# Editing a minibinder against the archaeal protein MCON_1367

A loop tryptophan, followed directly by a pair of arginines, marked one end of the binding site on the archaeal UPF0235 protein MCON_1367. From there the site ran across strands and loops rich in arginine and lysine.

Target sequence: MDYAEALDSHPLGCIIRFEVVPGSSRLAVPSGFNPWRRSLEARLTEKPSRGRANRQLVEELARILGVDESGIEVIKGEKSGRKLLLVKGIEKDRAVLILKPLLDQ

The starting design was a helical minibinder of 86 residues that faced the site mainly with its second and third helices.

Starting sequence: DEEEVEISEENARRFRRRLRRKARRKAREARRAGRRPRNLNIYIDDAIDEIYDEEGIDEEEAAAYEEVVDEEEPELMAELQEILAQ

Structure prediction before any mutation:
């Protein structure tokens, strides 16, 4: 699996494609990889209401990647399950190295 | 707070038609312009976002369309690949 396909380099860090399932019984970030869409998957326990699911995704991703939450921004798909996140403060290759063990398990 | 939002069959059919139309148009425009994106999913994703904006679909309702998108995507992606191969 080439998980790097879900990420693109950005001058401020990287961009990550996610597809999310809000209102899930389990929290898992990441929960998988969709090679068809070239996106990471996530299951979120928060409802898709008032930005709650987006805040949970940002919070969990920041924790996993070791970056500030304030540096993560939903730049596309704020309402959609198909999102682009700008993650500042970490390069693509480093983010892939951190995420890969979680996806391989 | 809120429970799961359900989508009528009529709204699902309308959404599928609009999604296909918009995504195919984007692919045709890109082909005519000589653009070759690395990831064709951007045409589907952009079309989805446009529909949500145009119809005033909120986050909860948008979440309900996820299954419709998932069902439509394989055939639509194949159509986009065909368009760009022309």
């Amino acid at each position: 699996m080439d998980y790097a396909e879900a990420l693109d380099s950005h001058p401020l860090g990287c961009i990550i494609r996610f597809e999310v399932v809000p209102g899930s019984s389990r929290l898992a970030v990441p929960s998988g990889f969709n090679p068809w869409r070239r996106s990471l998957e996530a299951r979120l326990t928060e409802k898709p209401s008032r930005g709650r699911a987006n805040r949970q995704l940002v919070e969990e991703l920041a924790r996993i990647l070791g970056v500030d939450e304030s540096g993560i921004e939903v730049i596309k798909g704020e309402k959609s399950g198909r999102k682009l996140l700008l993650v500042k403060g970490i390069e693509k290759d480093r983010a892939v190295l951190i995420l890969k063990p979680l996806l391989d398990q | 707070d809120e429970e799961e939002v359900e989508i009528s069959e009529e709204n699902a059919r309308r959404f599928r038609r609009r999604l296909r139309r918009k995504a195919r148009r984007k692919a045709r425009e890109a082909r005519r312009a000589g653009r070759r994106p690395r990831n064709l999913n951007i045409y589907i994703d952009d079309a989805i976002d446009e529909i949500y904006d145009e119809e005033g679909i909120d986050e909860e309702e948008a979440a309900a369309y996820e299954e419709v998108v998932d069902e439509e995507e394989p055939e639509l992606m194949a159509e986009l690949q065909e368009i760009l191969a022309q």

All structures and binding effects described here were predicted by computer, and none was measured. Each mutant was built from the incumbent, the best design up to that point, and compared with it. Edited positions always belong to the binder.

## 1. I44V+Y52F

Both edits fell in helix 2, where I44 grazed target R82 and Y52 rested against target S80. The mutant ranked level with the starting design, which remained the incumbent. V44 was just as peripheral, while F52 leaned on target K79. The tyrosine hydroxyl appeared dispensable, perhaps because the ring alone could lie along this loop.

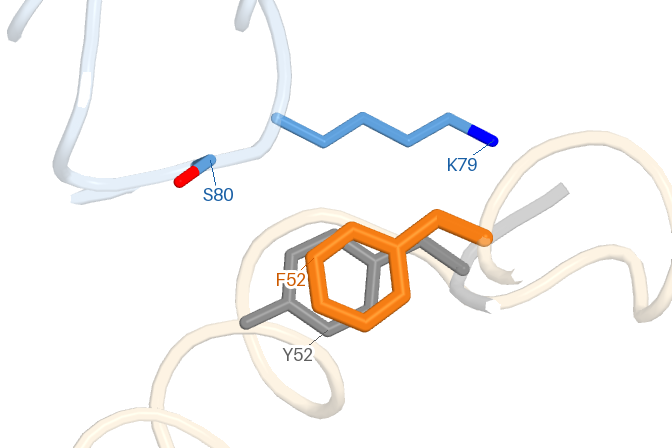
Y52F beside target K79 and S80, with the old side chain in gray, the new one in orange and target residues in blue. These views use one predicted model apiece and draw its polar contacts as dashes; a bond that most other predictions lack is treated as absent in the text.

## 2. I48D+E73D

I48 in helix 2 lay against target R82, while E73 in helix 3 touched target W36 and formed salt bridges with target R37 and R82. This pair ranked far lower and was dropped. No reliable binding arrangement emerged. Replacing a hydrophobic helix residue with a short, charged one at 48 may have disrupted packing, but the edits were not separated.

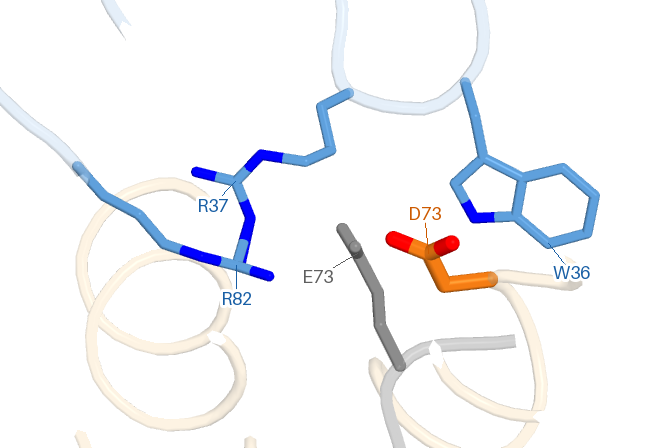
E73D near target W36, R37 and R82, with the mutant laid onto the incumbent's pose.

## 3. N39Y+E66N

Loop residue N39 brushed target R17, R37 and R38, and E66 in helix 3 only just reached target G81 and R82. Predicted binding was essentially unchanged, so the incumbent stayed. Y39 settled against target R17, N66 had no lasting partner, and binder N41 lost its hydrogen bond to the backbone of target R37. Small gains and losses may have cancelled.

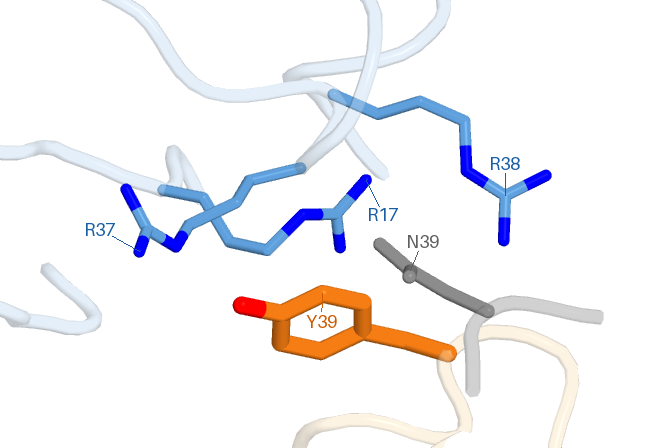
N39Y with target R17, R37 and R38.

## 4. N41Q+D45W

In helix 2, N41 hydrogen-bonded to the backbone of target W36 and R37, and D45 paired with target R17, R37 and R82. The ranking hardly moved, and neither edit was kept. Q41 touched target R37 without the backbone bonds, while W45 spread over target R17, R82, K83 and L84. A broad ring against long side chains plausibly made up for the lost salt bridges.

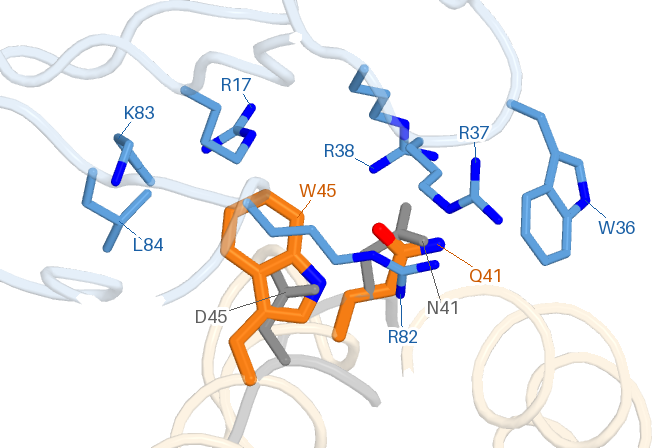
N41Q+D45W among target residues including R17, R37, R82 and L84.

## 5. E73Q+M77A

These helix 3 edits neutralized E73, the partner of target R37 and R82, and trimmed M77, which rested on target W36. The result was a near tie that left the incumbent in place. Q73 hydrogen-bonded to target R37, and A77 no longer reached the tryptophan. Binder E66 picked up a salt bridge with target R82, suggesting that one acid could cover for another.

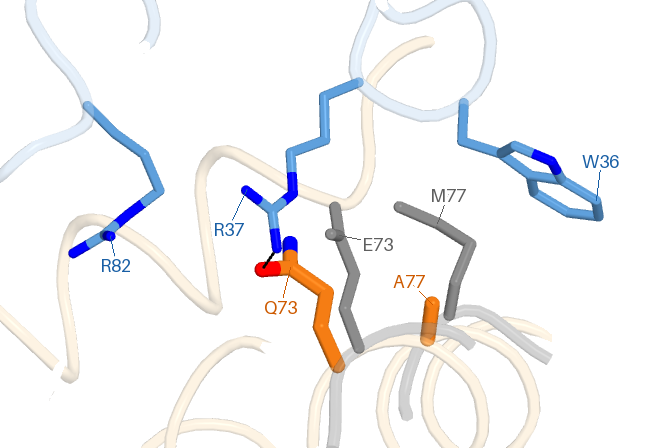
E73Q+M77A next to target W36, R37 and R82.

## 6. D45Y+E59Y

Tyrosine replaced both D45, which faced the target's arginine cluster, and E59 in helix 3, which lay against target P48 and K79 and hydrogen-bonded to the backbone of target G51. The mutant was expected to be a much weaker binder and was discarded. Its placement on the target was uncertain. Since position 45 had accepted tryptophan, the loss of E59 was the likelier cause.

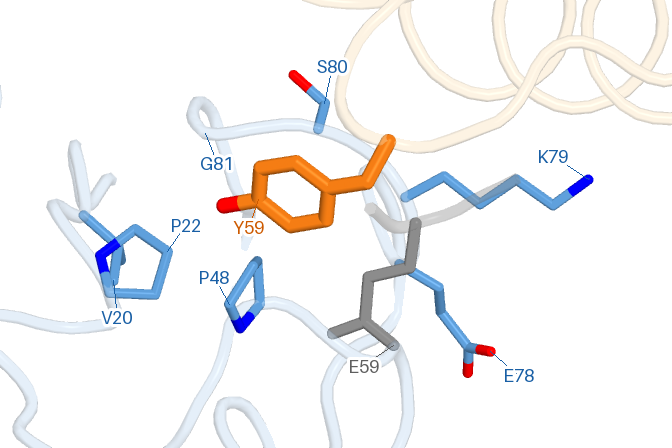
E59Y amid target residues including P22, P48 and K79.

## 7. D45E+E73L

D45 and E73 both formed salt bridges with target R37 and R82, and D45 also reached target R17. With the first lengthened and the second made hydrophobic, the design ranked lower, and the incumbent held. No dependable complex was predicted. Leucine, unlike the earlier glutamine, could not hydrogen-bond to arginine through its side chain, although a misplaced acid at 45 may also have contributed.

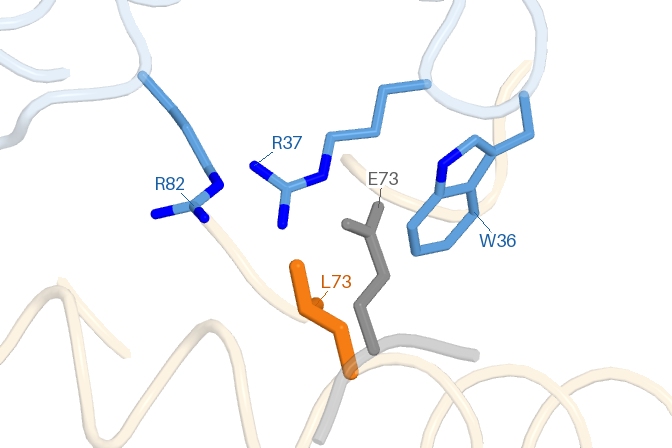
E73L with target W36, R37 and R82.

## 8. R38Y+I83L

The binder's loop residue R38 formed a salt bridge with target D8 and a backbone hydrogen bond with the target's own R38, but sat near the positive charge of target K92. I83 in helix 3 had no regular target partner. The mutant ranked about the same and was not adopted. Y38 merely skimmed target D8 and R38, and L83 stayed out of contact. Relief from repulsion may have offset the lost bonds.

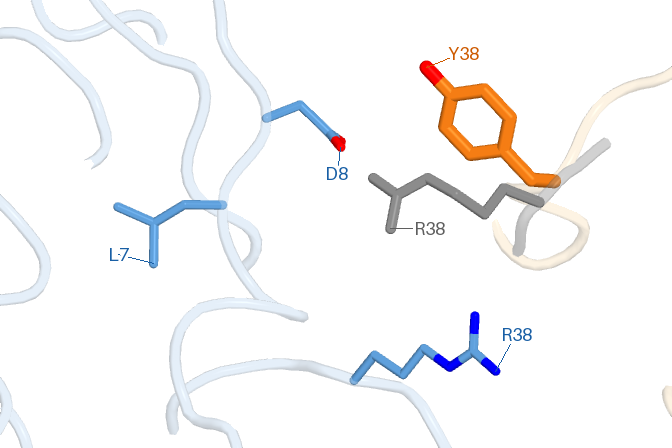
Binder edit R38Y beside target L7, D8 and R38.

## 9. N39S+A62L

Both positions were marginal: N39 lightly touched target R17, R37 and R38, and A62 in helix 3 grazed target K79. Much weaker binding was predicted, and the pair was rejected. The mutant found no convincing position on the target, which such faint original contacts did not explain. Crowding by the larger leucine was one possibility.

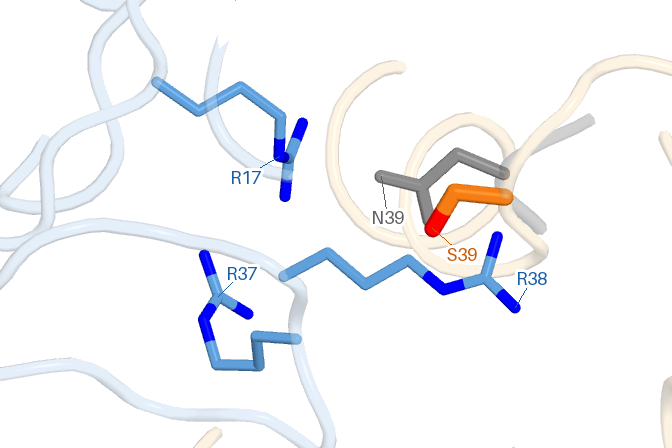
N39S near target R17, R37 and R38, with the mutant superimposed on the incumbent's pose.

## 10. D46E+E66R

One edit lengthened D46 in helix 2, the salt-bridge partner of target K76. The other reversed the charge of E66, at the fringe of target G81 and R82. The mutant ranked alongside the incumbent without replacing it. E46 kept the bridge, and R66 hydrogen-bonded to the backbone of target V20. Arginine's reach probably let it find a partner despite the positive surroundings.

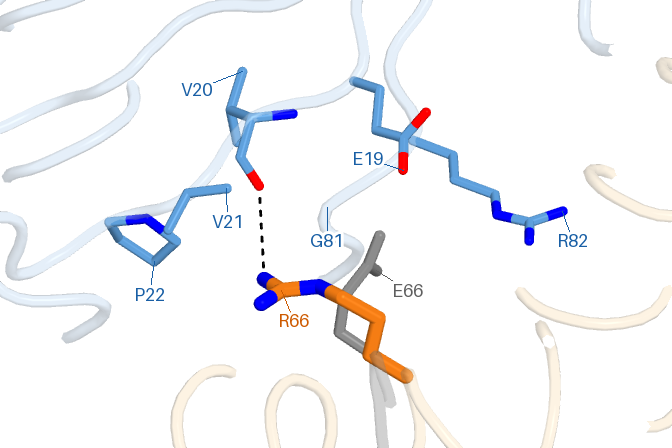
E66R with target residues including V20, G81 and R82.

## 11. N41G+I44L

Glycine removed the N41 side chain that bonded to the backbone of target W36 and R37, while leucine replaced I44, barely within reach of target R82. Expected binding changed little, and the incumbent stood. Both new residues only brushed target R37, and binder E66 gained a salt bridge with target R82. The asparagine's hydrogen bonds seemed either minor or replaceable.

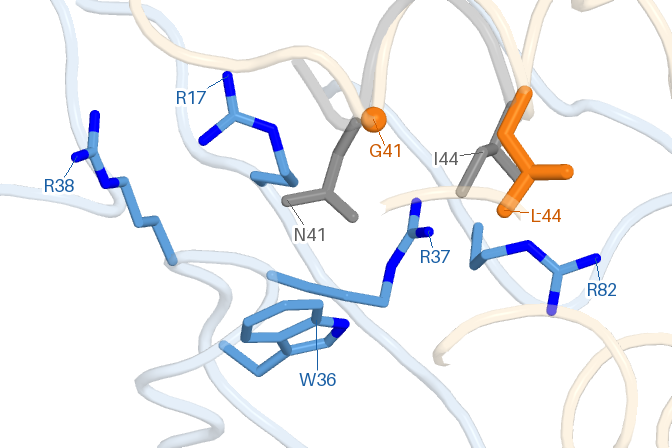
N41G+I44L near target residues including W36, R37 and R82.

## 12. D46P+V69F

D46 paired with target K76, and V69 in helix 3 sat against target R82. This mutant ranked far below the incumbent and went no further. Its interface could not be modelled with confidence. Proline removed the charge and probably distorted helix 2, since it cannot donate a backbone hydrogen bond, though the bulk of phenylalanine could also have mattered.

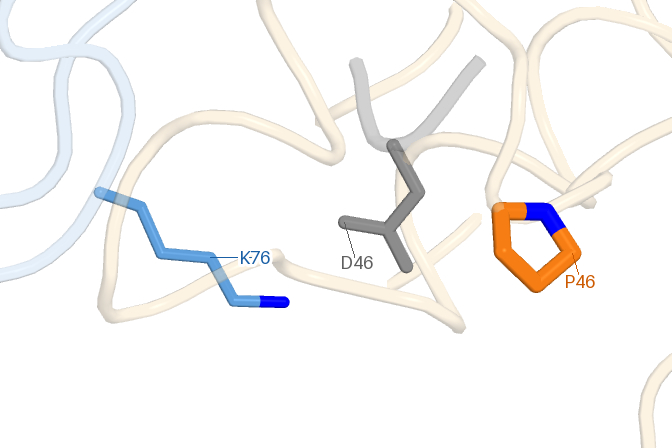
D46P opposite target K76, with the mutant placed in the incumbent's pose.

## 13. A63V+P74A

Within helix 3, A63 touched target P48 and P74 touched target W36. The mutant ranked higher and became the incumbent, carrying both edits forward. V63 remained against target P48, whereas A74 scarcely met the tryptophan. Valine may have covered the target proline's nonpolar ring more fully, and removing the binder's proline may have steadied the helix. Neither edit was tested alone.

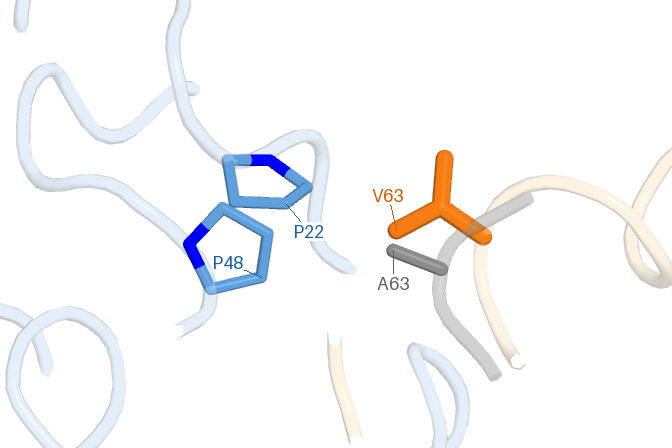
A63V beside target P22 and P48.

## 14. D53Q+I57L

In the new incumbent, both residues held target K79: D53 in helix 2 through a salt bridge, and I57 in the following loop through a backbone hydrogen bond. A far weaker binder was expected from these edits, so they were abandoned. No trustworthy bound structure resulted. Losing the charge, reshaping the loop, or both could have loosened the hold on the lysine.

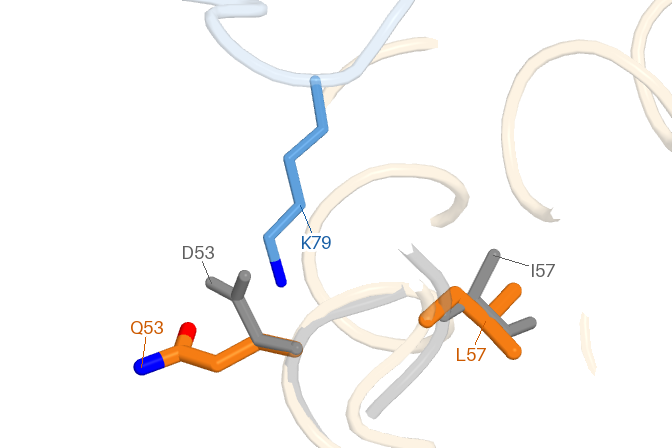
D53Q+I57L around target K79, with the mutant overlaid on the incumbent's pose.

## 15. I57W+E60I

I57 made its backbone bond with target K79, while E60, early in helix 3, rested on target P48 and bonded to it backbone to backbone. The ranking fell steeply, leaving the incumbent unchanged. The mutant could not be placed reliably. Backbone bonds depend on local shape, which a bulky tryptophan or a β-branched isoleucine may have disturbed.

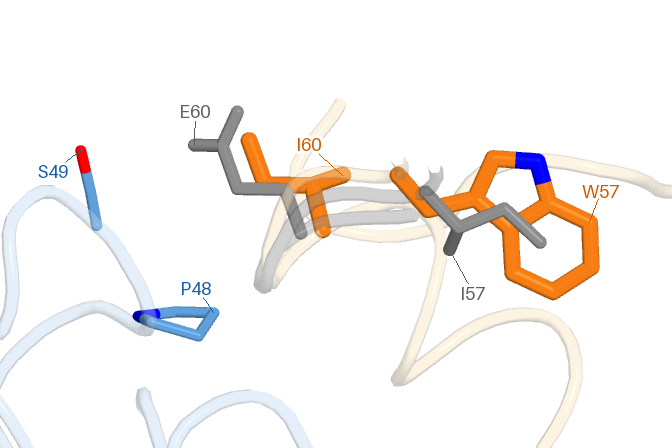
I57W+E60I with target P48 and S49, the mutant laid onto the incumbent's pose.

## 16. E59N+E60I

E59 nestled against target P48, S49 and K79 and hydrogen-bonded to the backbone of target R50 and G51, while E60 held target P48. Replacing both gave a design that ranked much lower and was set aside. Its binding geometry was unresolved. Asparagine may have been too short to stand in for glutamate, but E60I, shared with the previous mutant, was also a suspect.

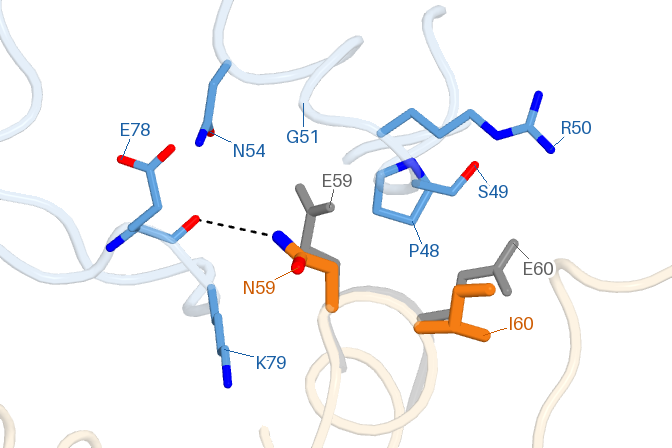
E59N+E60I by target residues including P48, S49, R50, G51 and K79.

## 17. E66D+E73D

Each edit shortened a helix 3 acid by one carbon. E66 had no persistent contact in the incumbent, whereas E73 lay against target W36 and bridged target R37 and R82. The mutant was expected to be a much stronger binder and took over as incumbent.

D66 hydrogen-bonded to target S80 and the backbone of target G81. D73 kept the salt bridges and now lay against target R82, a contact that binder V69 lost. Farther away, binder R38 and N39 gained hydrogen bonds to the backbone of target E5 and R37, respectively. Shorter, less flexible acids may have allowed a closer fit, though the credit belonged to the pair. The presence of E73D here also pointed to I48D as the likelier problem in mutant 2.

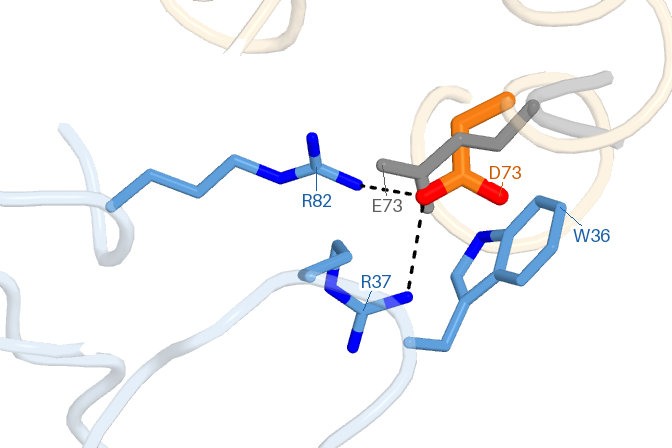
E73D alongside target W36, R37 and R82.

## 18. N41H+E55L

In helix 2, N41 now simply leaned on target R37, and E55 made no sustained contact. The mutant ranked roughly even with the incumbent, which was retained. H41 lay against target W36 and R37 and hydrogen-bonded to the tryptophan's backbone, while L55 stayed clear. Binder D66 lost its bond to target S80, possibly cancelling any benefit from histidine.

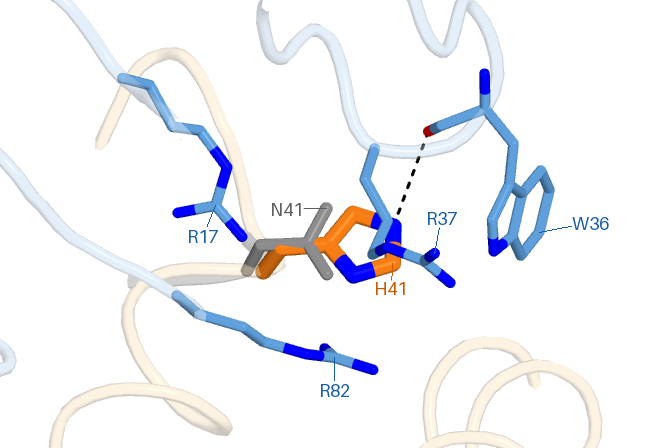
N41H with target R17, W36, R37 and R82.

## The final design and what the target favored

The best design was mutant 17, which carried A63V+E66D+E73D+P74A. It ranked far higher than the starting design, and its interface was predicted with confidence.

Final sequence: DEEEVEISEENARRFRRRLRRKARRKAREARRAGRRPRNLNIYIDDAIDEIYDEEGIDEEEAVAYDEVVDEEDAELMAELQEILAQ

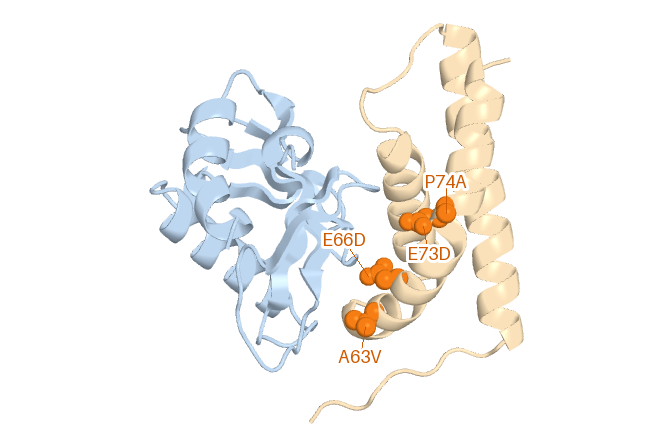
The final complex, with the target in pale blue, the binder in pale orange and side chains that differ from the start as orange spheres.

The predictions favored an acidic binder face matched to the target's basic side chains. In helix 2, D45, D46 and D53 paired with target R17, K76 and K79, respectively. In helix 3, D70 and D73 met target R82, and D73 also held target R37. The largest gain came with aspartate at both 66 and 73, suggesting that length mattered as well as charge. Nonpolar contacts flanked these acids, with binder V63 on target P48 and binder M77 on target W36, and valine at 63 was favored together with alanine at 74.

The turn into helix 3 appeared the most sensitive region. Binder I57, E59 and E60 engaged the target loops around P48 and K79 through bonds involving the backbone, and every mutant that altered them ranked far lower. The evidence, all from paired edits, favored keeping that isoleucine and both glutamates. Binder positions 38, 41, 44, 52 and 77 were more forgiving, though the substitutions tried brought no clear gain.

The predictions argued against proline within helix 2, a charge in place of I48 and loss of the acid at 53. More tentatively, they also disfavored added bulk at 62 or 69 and a purely hydrophobic side chain at 73, where the binder faced the target's arginines.